# Substitutions at the interface between a nanobody and lumazine synthase

The starting design is a nanobody that lies across a largely helical surface of 6,7-dimethyl-8-ribityllumazine synthase from *Methanobrevibacter smithii*. All structures and outcomes described here come from computation, and none from experiment.

Target sequence: MAKYNIGAVVAEFNYDITQMMLGLAKEEAKSRDCEITQVVTVPGVFDMALAIKKLLEKDEIDAVITLGAVIEGATDHDQIVAQHASRKIADLSLEYEKPVALGISGPGMTRLDAHKRVDYGKRAVEAAIKMCDRLNEI

Starting nanobody: QVQLVESGGGLVQAGGSLRLSCAASGFTSSILAMAWFRRAPGKEREFVAAINWSDGRTFYTDSVKGRFTISRDHAKNTVSLQMNSLRPEDTAVYYCATVTDTTTDLYWGQGTRVTVSA

The two are predicted to dock like this:
């Protein structure tokens, strides 16, 4: 019996390395007596909000994590789009009262080394589980 | 059964070089990515480098960028890690890991020890 059931939304971009991120996330969830029970692959960051919403609607899902969302490009437009997507995702978390842990990085943020990108899965699961625990204490 | 076998570890002086190799065997499904992780004494396992199997894109942790190079050999199902300008802080057991297209669980090798002396 898993303590929390976690949904994962996985970006199609860099699919191979994102699957490794998902593998690390699964290991972390299991180490904390939790489980990633549903995985949805989406074409890009714009599509994540819809997938997150569908997962949050499910009573059996306690939290959602996102993996592999990277904004590639040098334009201010790409950065603005990333900010709007992040805001919408935060609004969904509030609407459904369930944690959504973001694994999003973009060109306007400090460039992260690969260790941080591959490790996003573990960190996202840690954050989601901690927040589930805190919400249950309220 | 599927196996990941690391080799090439050893003792080397600071500033020196080593080349690690990891051979994947027994896999019936397609390898998606391979990576190196390391565990220093008393620490958690940490990511070192990864390579997308299909397009060869590489990823490195900050502390090794510019010093380590990951590469792949499709024909041998082998990933290698060329480690240059080694530092005592690189001392660890190095593990190979892979993920395939039929499972999202990681497969791990048993590790090869690298010791960098001052």
């Amino acid at each position: 019996m898993a303590k929390y059931n976690i949904g994962a939304v996985v970006a199609e971009f860099n699919y191979d390395i994102t699957q490794m991120m998902l593998g690390l996330a699964k290991e972390e969830a299991k180490s904390r007596d939790c489980e990633i029970t549903q995985v949805v692959t989406v074409p890009g960051v714009f599509d994540m909000a819809l997938a997150i919403k569908k997962l949050l609607e499910k009573d059996e899902i306690d939290a959602v994590i996102t993996l592999g969302a990277v904004i590639e490009g040098a334009t201010d437009h790409d950065q603005i789009v990333a900010q709007h997507a992040s805001r919408k995702i935060a609004d969904l978390s509030l609407e459904y009262e369930k944690p959504v842990a973001l694994g999003i990085s973009g060109p306007g943020m400090t460039r992260l080394d690969a260790h941080k990108r591959v490790d996003y899965g573990k960190r996202a699961v840690e954050a989601a589980i901690k927040m589930c625990d805190r919400l249950n204490e309220i | 059964q599927v196996q990941l076998v690391e080799s090439g570890g050893g003792l080397v002086q600071a500033g020196g070089s080593l080349r690690l190799s990891c051979a994947a065997s027994g896999f019936t499904s397609s390898i998606l990515a391979m990576a190196w992780f390391r565990r220093a004494p008393g620490k958690e396992r940490e990511f070192v480098a990864a390579i997308n199997w299909s397009d060869g894109r590489t990823f490195y942790t900050d502390s090794v960028k510019g010093r380590f190079t990951i590469s792949r050999d499709h024909a041998k199902n082998t990933v290698s890690l060329q480690m240059n300008s080694l530092r005592p802080e690189d001392t660890a057991v190095y593990y190979c890991a892979t993920v395939t297209d039929t499972t999202t669980d990681l497969y791990w090798g048993q590790g090869t020890r690298v010791t960098v002396s001052a």

Numbering runs sequentially along each chain, not by an antibody scheme, and residues are the nanobody's unless marked as the target's. CDR1 and CDR2 gather around target Asp16, while Val99, Thr104 and Leu106 of CDR3 follow the target helix from Gln19 to Glu27. In the framework, Phe37 covers target Leu24, Phe47 meets target His115 and Val118, and Glu44 and Arg45 form salt bridges with target Lys122 and Glu27, respectively. Each design is compared with its parent, the best design so far.

## 1. p.Thr102Asn + p.Thr104Ala

In CDR3, Thr102 has no stable contact, while Thr104 rests on target Leu22 and Lys26, hydrogen-bonding to the lysine. With both replaced, the nanobody is predicted to bind more tightly and becomes the parent. Ala104 fits against target Gln19 and Leu22, and backbone hydrogen bonds join Asn102 to target Tyr15 and Thr103 to target Lys26. The loop may settle closer, though neither substitution can be credited alone.

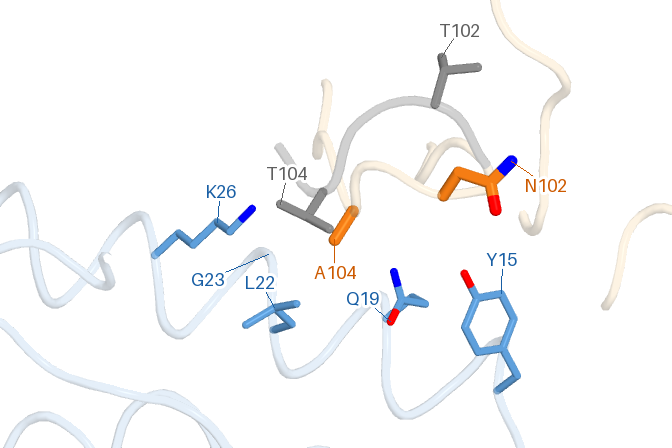
The p.Thr102Asn + p.Thr104Ala sites near target Tyr15, Gln19, Leu22 and Lys26, with old side chains gray, new ones orange and target residues blue. These views use one predicted model apiece and draw its polar contacts as dashes; some don't hold up in repeat predictions, and the text doesn't count them.

## 2. p.Asn52Leu + p.Ser54Tyr

Asn52 of CDR2 hydrogen-bonds to target Asp16; Ser54 has no regular partner in this parent. The design is expected to be a poorer binder. Leu52 touches target Asp16 and Ile17 but cannot donate a side-chain hydrogen bond, and Tyr54 adds no lasting contact. Either change could be responsible.

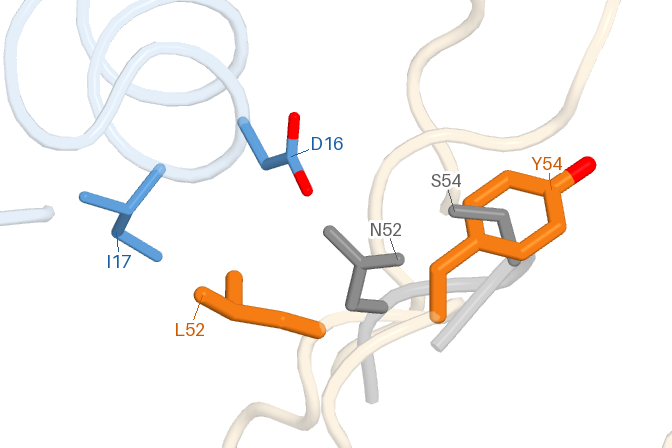
The p.Asn52Leu + p.Ser54Tyr sites with target Asp16 and Ile17.

## 3. p.Leu106Thr

Leu106 of CDR3 lies over target Gly23 and Leu24. Threonine greatly loosens the predicted grip, and no reliable pose emerges. Glycine leaves room on the helix surface that leucine probably fills better than a shorter, more polar side chain.

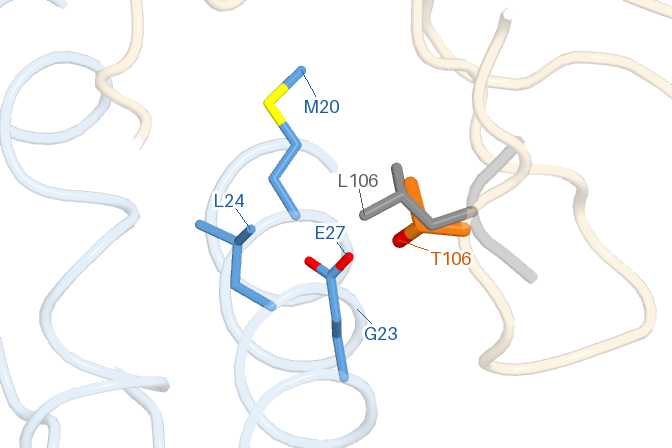
The p.Leu106Thr site with target Met20, Gly23, Leu24 and Glu27.

## 4. p.Asn52Lys + p.Asn102Phe

Asn52 hydrogen-bonds to target Asp16, and Asn102 has a backbone hydrogen bond with target Tyr15. The variant's modelled binding parallels the parent's, and the parent stays. Lys52 leans on target Asp16 and Ile17 without a salt bridge, while Phe102 finds no partner. New bonds from Ser54 to target Asp16 and Arg57 to target Glu72 may offset the losses.

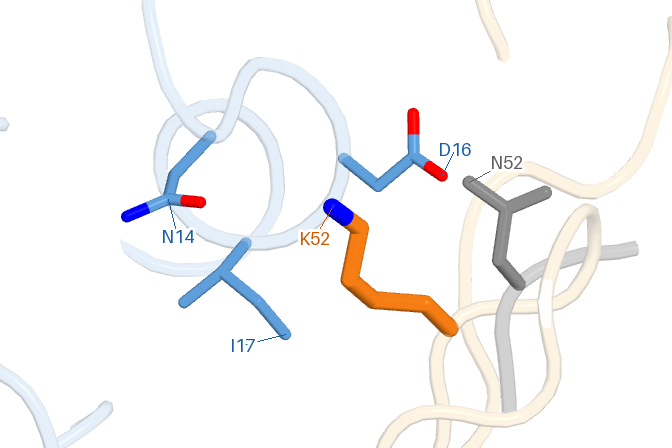
The p.Asn52Lys site with target Asn14, Asp16 and Ile17.

## 5. p.Ala104Ser

Ala104 sits against target Gln19 and Leu22. Carrying serine, the nanobody is expected to attach less firmly. Ser104 hydrogen-bonds to target Gly23 and Lys26, and Asp105 pairs with that lysine, but Thr103 loses its bond and Phe37 and Trp108 lose hydrophobic contacts. The added polar bonds apparently do not repay the disturbed packing.

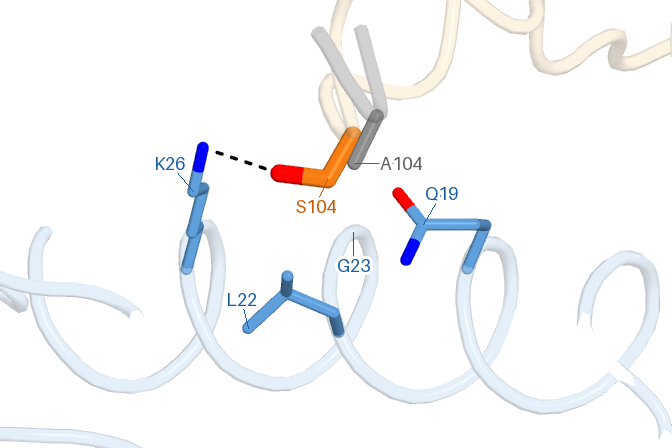
The p.Ala104Ser site with target Gln19, Leu22, Gly23 and Lys26.

## 6. p.Val99Gln + p.Thr100Asp

In CDR3, Val99 contacts target Gln19 and Met20, whereas Thr100 has no persistent contact. The complex is predicted to form more readily, and both substitutions are kept. Gln99 hydrogen-bonds to the backbone of target Gln19, Asp105 pairs with target Lys26, and Leu106 reaches target Met20. Firmer CDR3 anchoring plausibly outweighs packing lost at Leu32, Ala35 and Phe59.

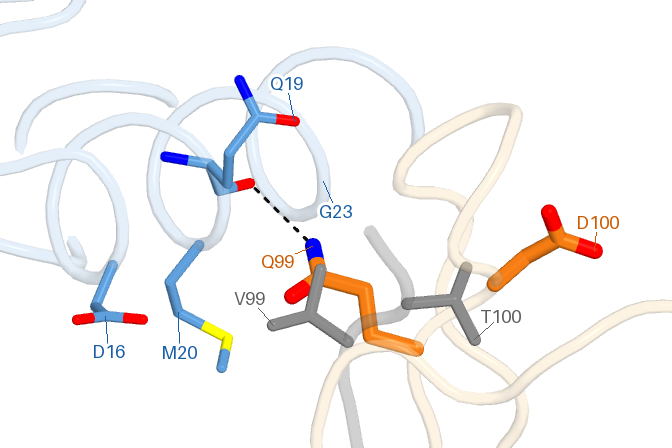
The p.Val99Gln + p.Thr100Asp sites with target Asp16, Gln19, Met20 and Gly23.

## 7. p.Leu32Thr + p.Gln99Tyr

Leu32 of CDR1 and Gln99 both engage target Gln19. This design is predicted to bind much more loosely and cannot be placed with confidence. Tyrosine may crowd the helix, or threonine may cover it poorly.

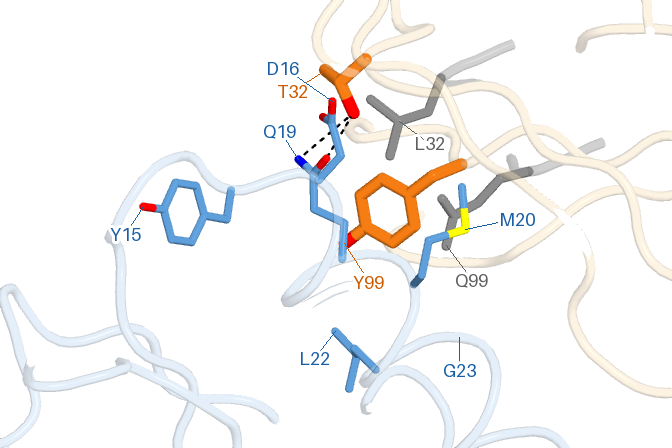
The p.Leu32Thr + p.Gln99Tyr sites with target Tyr15, Asp16, Gln19 and Met20.

## 8. p.Arg57His + p.Asp105Ala

Arg57 of CDR2 and Asp105 of CDR3 form salt bridges with target Asp16 and Lys26, respectively. The prediction is a far poorer binder with an uncertain pose. Removing two complementary charges is a plausible cause, though their shares cannot be separated.

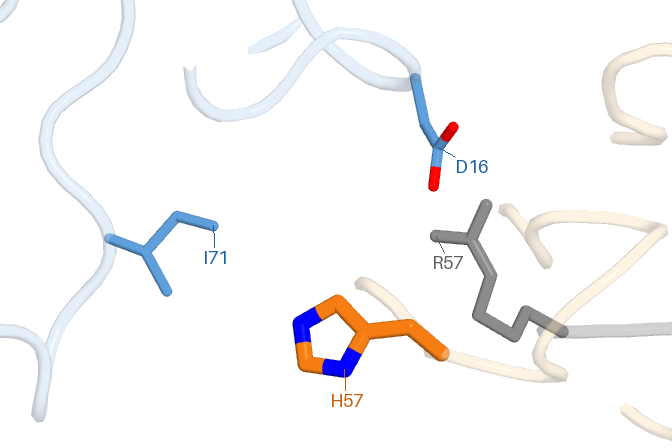
The p.Arg57His site with target Asp16 and Ile71.

## 9. p.Leu32Ile + p.Asp105Glu

Leu32 touches target Gln19, and Asp105 pairs with target Lys26. The substitutions sharply loosen the computed grip, leaving no dependable pose. Since hydrophobicity and charge are preserved, side-chain shape or length probably matters at one or both positions.

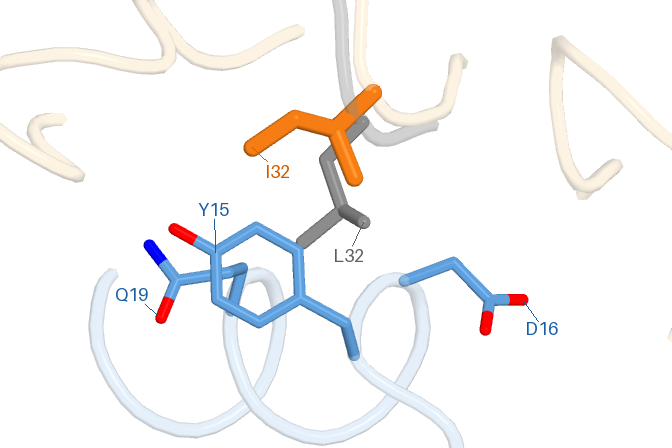
The p.Leu32Ile site with target Tyr15, Asp16 and Gln19, the parent overlaid on the new pose.

## 10. p.Leu32Asn + p.Arg57Tyr

Leu32 rests on target Gln19, while Arg57 pairs with target Asp16. Predicted binding matches that of the parent, which is retained. Asn32 only grazes target Tyr15 and Gln19, but Tyr57 lies against target Asp16 and His115, and Phe59 regains target Ile17. Aromatic packing may compensate for the missing salt bridge.

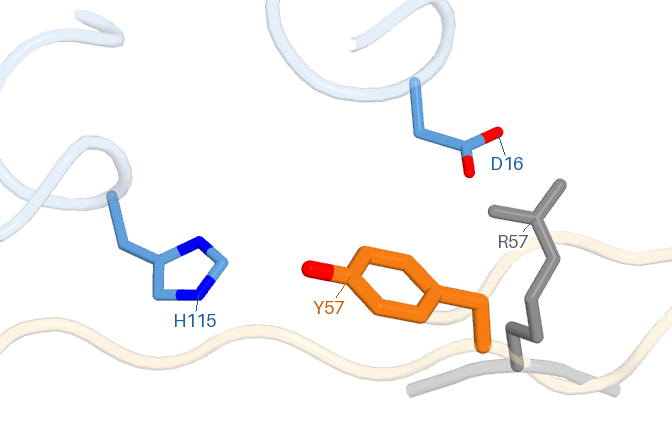
The p.Arg57Tyr site with target Asp16 and His115.

## 11. p.Ser29Phe + p.Gln99Leu

Ser29 of CDR1 has no regular contact; Gln99 bonds to the backbone of target Gln19. The variant is expected to attach about as firmly as the parent and is not adopted. Phe29 remains unengaged, while Leu99 contacts target Gln19 and Met20. Phe47 and Ala50 also reach that methionine, perhaps balancing the lost hydrogen bond.

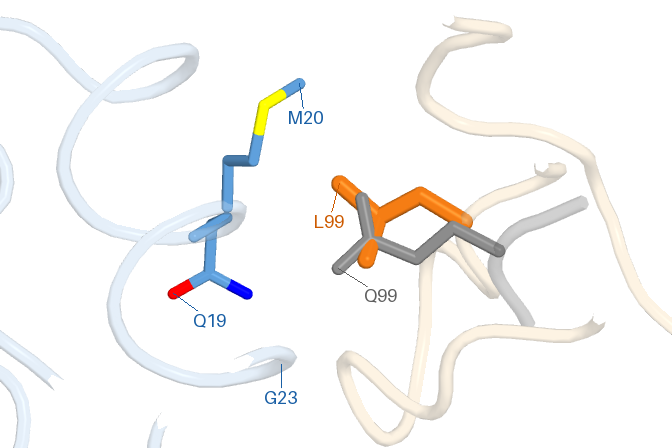
The p.Gln99Leu site with target Gln19, Met20 and Gly23.

## 12. p.Asn52Arg + p.Leu106Val

Asn52 bonds to target Asp16, and Leu106 covers target Met20, Gly23 and Leu24. The complex is predicted to form far less readily, with no trustworthy pose. As in design 3, a shorter, β-branched residue at 106 may fail to reach the helix, although the bulky arginine could also contribute.

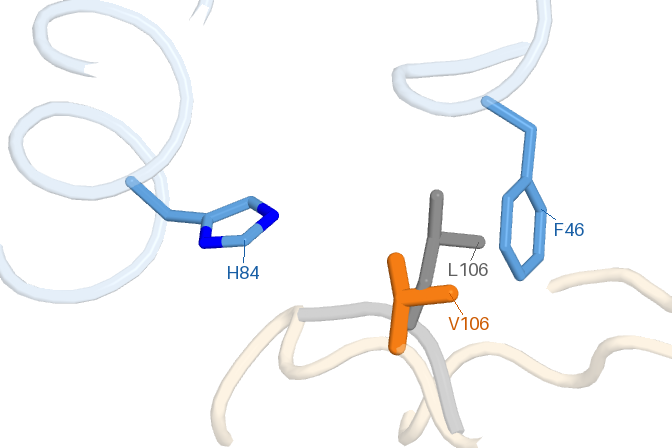
The p.Leu106Val site with target Phe46 and His84, the parent overlaid on the new pose.

## 13. p.Gln99Thr + p.Asp105Ser

Gln99 and Asp105 tie CDR3 to target Gln19 and Lys26. With both replaced, modelled binding is much looser. Thr99 touches target Gln19 and Met20 without the hydrogen bond, and Ser105 disengages. The nanobody shifts and Arg45 loses its salt bridge to target Glu27, suggesting that these CDR3 anchors help position the framework.

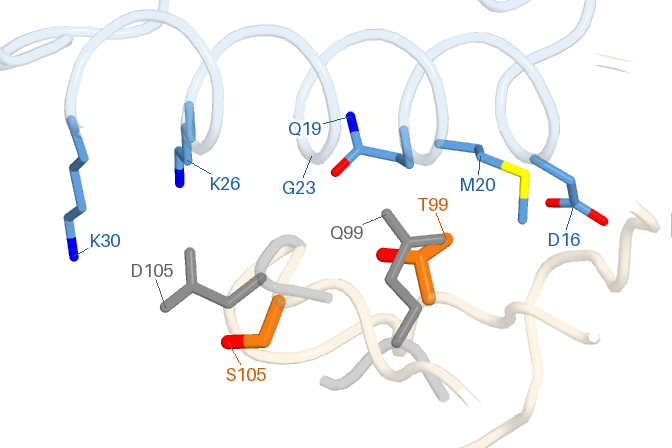
The p.Gln99Thr + p.Asp105Ser sites with target Gln19, Met20, Lys26 and Lys30.

## 14. p.Asp101Arg

Asp101 of CDR3 makes no sustained contact with the target. The arginine variant is predicted to be a better binder and becomes the parent. Arg101 makes none either, so contacts do not explain the gain. Reversing a charge beside Asp100 might ease repulsion within the loop.

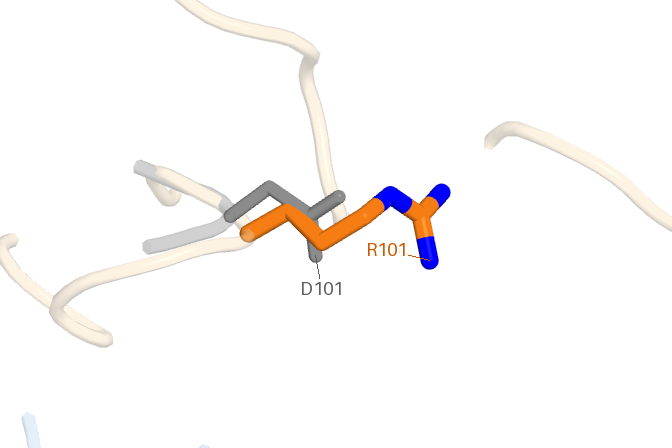
The p.Asp101Arg site, with no target residue near enough to draw.

## 15. p.Asp55Glu + p.Gln99Leu

Asp55 of CDR2 lacks a stable partner, while Gln99 bonds to target Gln19 and now also touches target Met20. The predicted grip is greatly weakened. Leu99 contacts both residues without hydrogen bonding, and Glu55 approaches the like charge of target Asp16. The pose moves and both framework salt bridges break, possibly because repulsion compounds the lost bond.

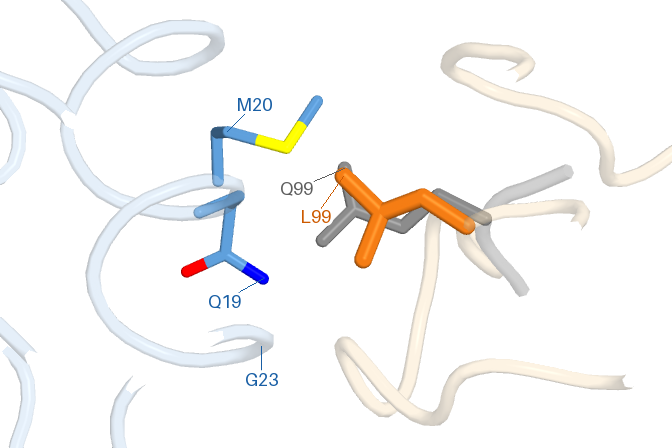
The p.Gln99Leu site with target Gln19, Met20 and Gly23.

## 16. p.Gln99Val + p.Ala104Thr

These substitutions restore starting residues where Gln99 engages target Gln19 and Met20 and Ala104 touches target Leu22. Computed binding falls far short of the parent's. Val99 offers only packing, Thr104 again hydrogen-bonds to target Lys26, and the displaced nanobody loses contacts at Phe37, Phe47 and Asn52. This fits design 5 in suggesting that a hydroxyl at 104 is unhelpful, though valine may share the cost.

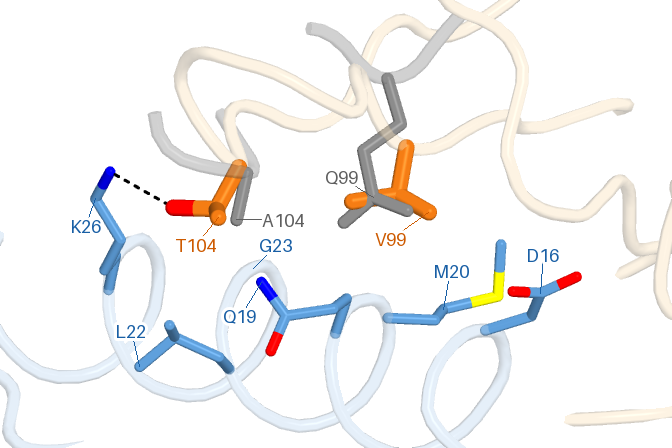
The p.Gln99Val + p.Ala104Thr sites with target Gln19, Met20, Leu22 and Lys26.

## 17. p.Asp100Glu

Asp100 of CDR3 has no consistent target contact. Carrying glutamate, the nanobody is expected to attach far less firmly, and its placement is uncertain. Contacts offer no explanation; the shorter aspartate may support the loop's conformation.

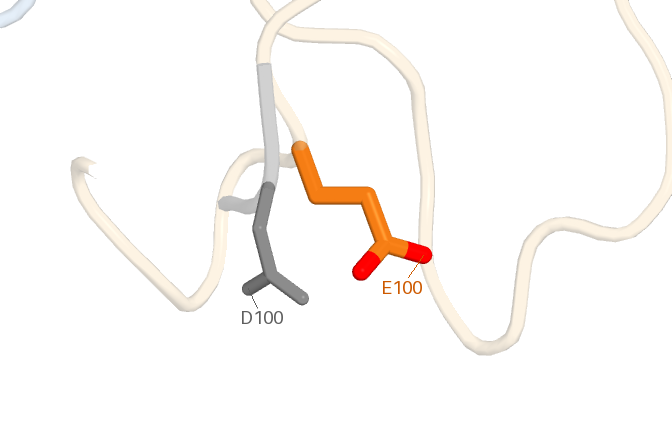
The p.Asp100Glu site, with no target residue near enough to draw.

## 18. p.Asp105Tyr

Asp105 forms the salt bridge with target Lys26. With tyrosine, the complex is predicted to form far less readily and has no reliable pose. This isolates position 105, where the poor results with alanine, glutamate and serine in paired designs also suggest a need for both negative charge and short reach.

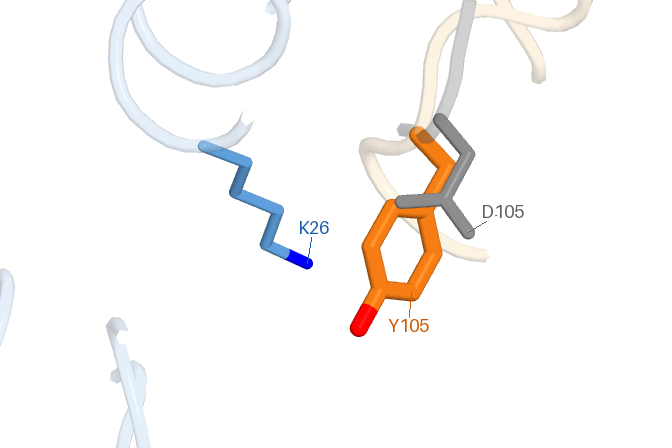
The p.Asp105Tyr site with target Lys26.

## 19. p.Gln99Leu

Gln99 bonds to the backbone of target Gln19 and lies against target Met20. With leucine alone introduced, the nanobody is predicted to bind more loosely. Leu99 touches both residues but cannot form the bond; Leu32 and Ala35 gain contacts while Phe37 and Phe47 lose some. The amide probably helps seat the loop, although leucine is tolerated in design 11, alongside Phe29 and Asp101.

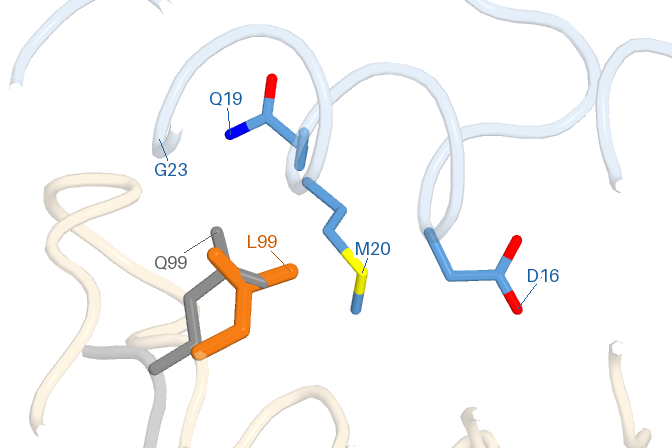
The p.Gln99Leu site with target Asp16, Gln19, Met20 and Gly23.

## The resulting design and the target's preferences

Design 14 is the best overall and is predicted to bind far better than the start, with a confidently modelled interface. It carries p.Val99Gln + p.Thr100Asp + p.Asp101Arg + p.Thr102Asn + p.Thr104Ala, all in CDR3.

Final nanobody: QVQLVESGGGLVQAGGSLRLSCAASGFTSSILAMAWFRRAPGKEREFVAAINWSDGRTFYTDSVKGRFTISRDHAKNTVSLQMNSLRPEDTAVYYCATQDRNTADLYWGQGTRVTVSA

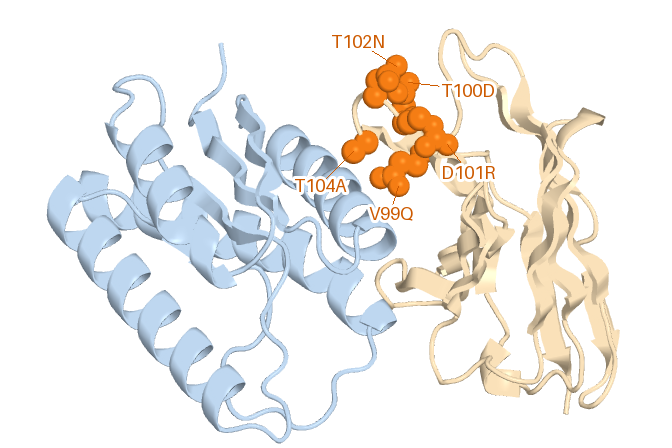
The final complex, with the target pale blue, the nanobody pale orange and side chains that differ from the start as orange spheres.

The predictions favor a CDR3 fitted closely to the target helix: glutamine at 99 for the backbone of target Gln19, a small alanine at 104 against target Leu22, aspartate at 105 opposite target Lys26, and leucine at 106 over target Met20, Gly23 and Leu24. Asp100 and Arg101 are preferred despite lacking stable contacts.

The framework, never varied, supplies aromatic packing through Phe37, Phe47 and Trp108 and salt bridges through Glu44 and Arg45. Asn52 and Arg57 give target Asp16 polar partners, although each is replaceable in some combinations. The predictions argue against shortening Leu106, adding a hydroxyl at 104, lengthening Asp100 or replacing Asp105, even where the substitution looks conservative.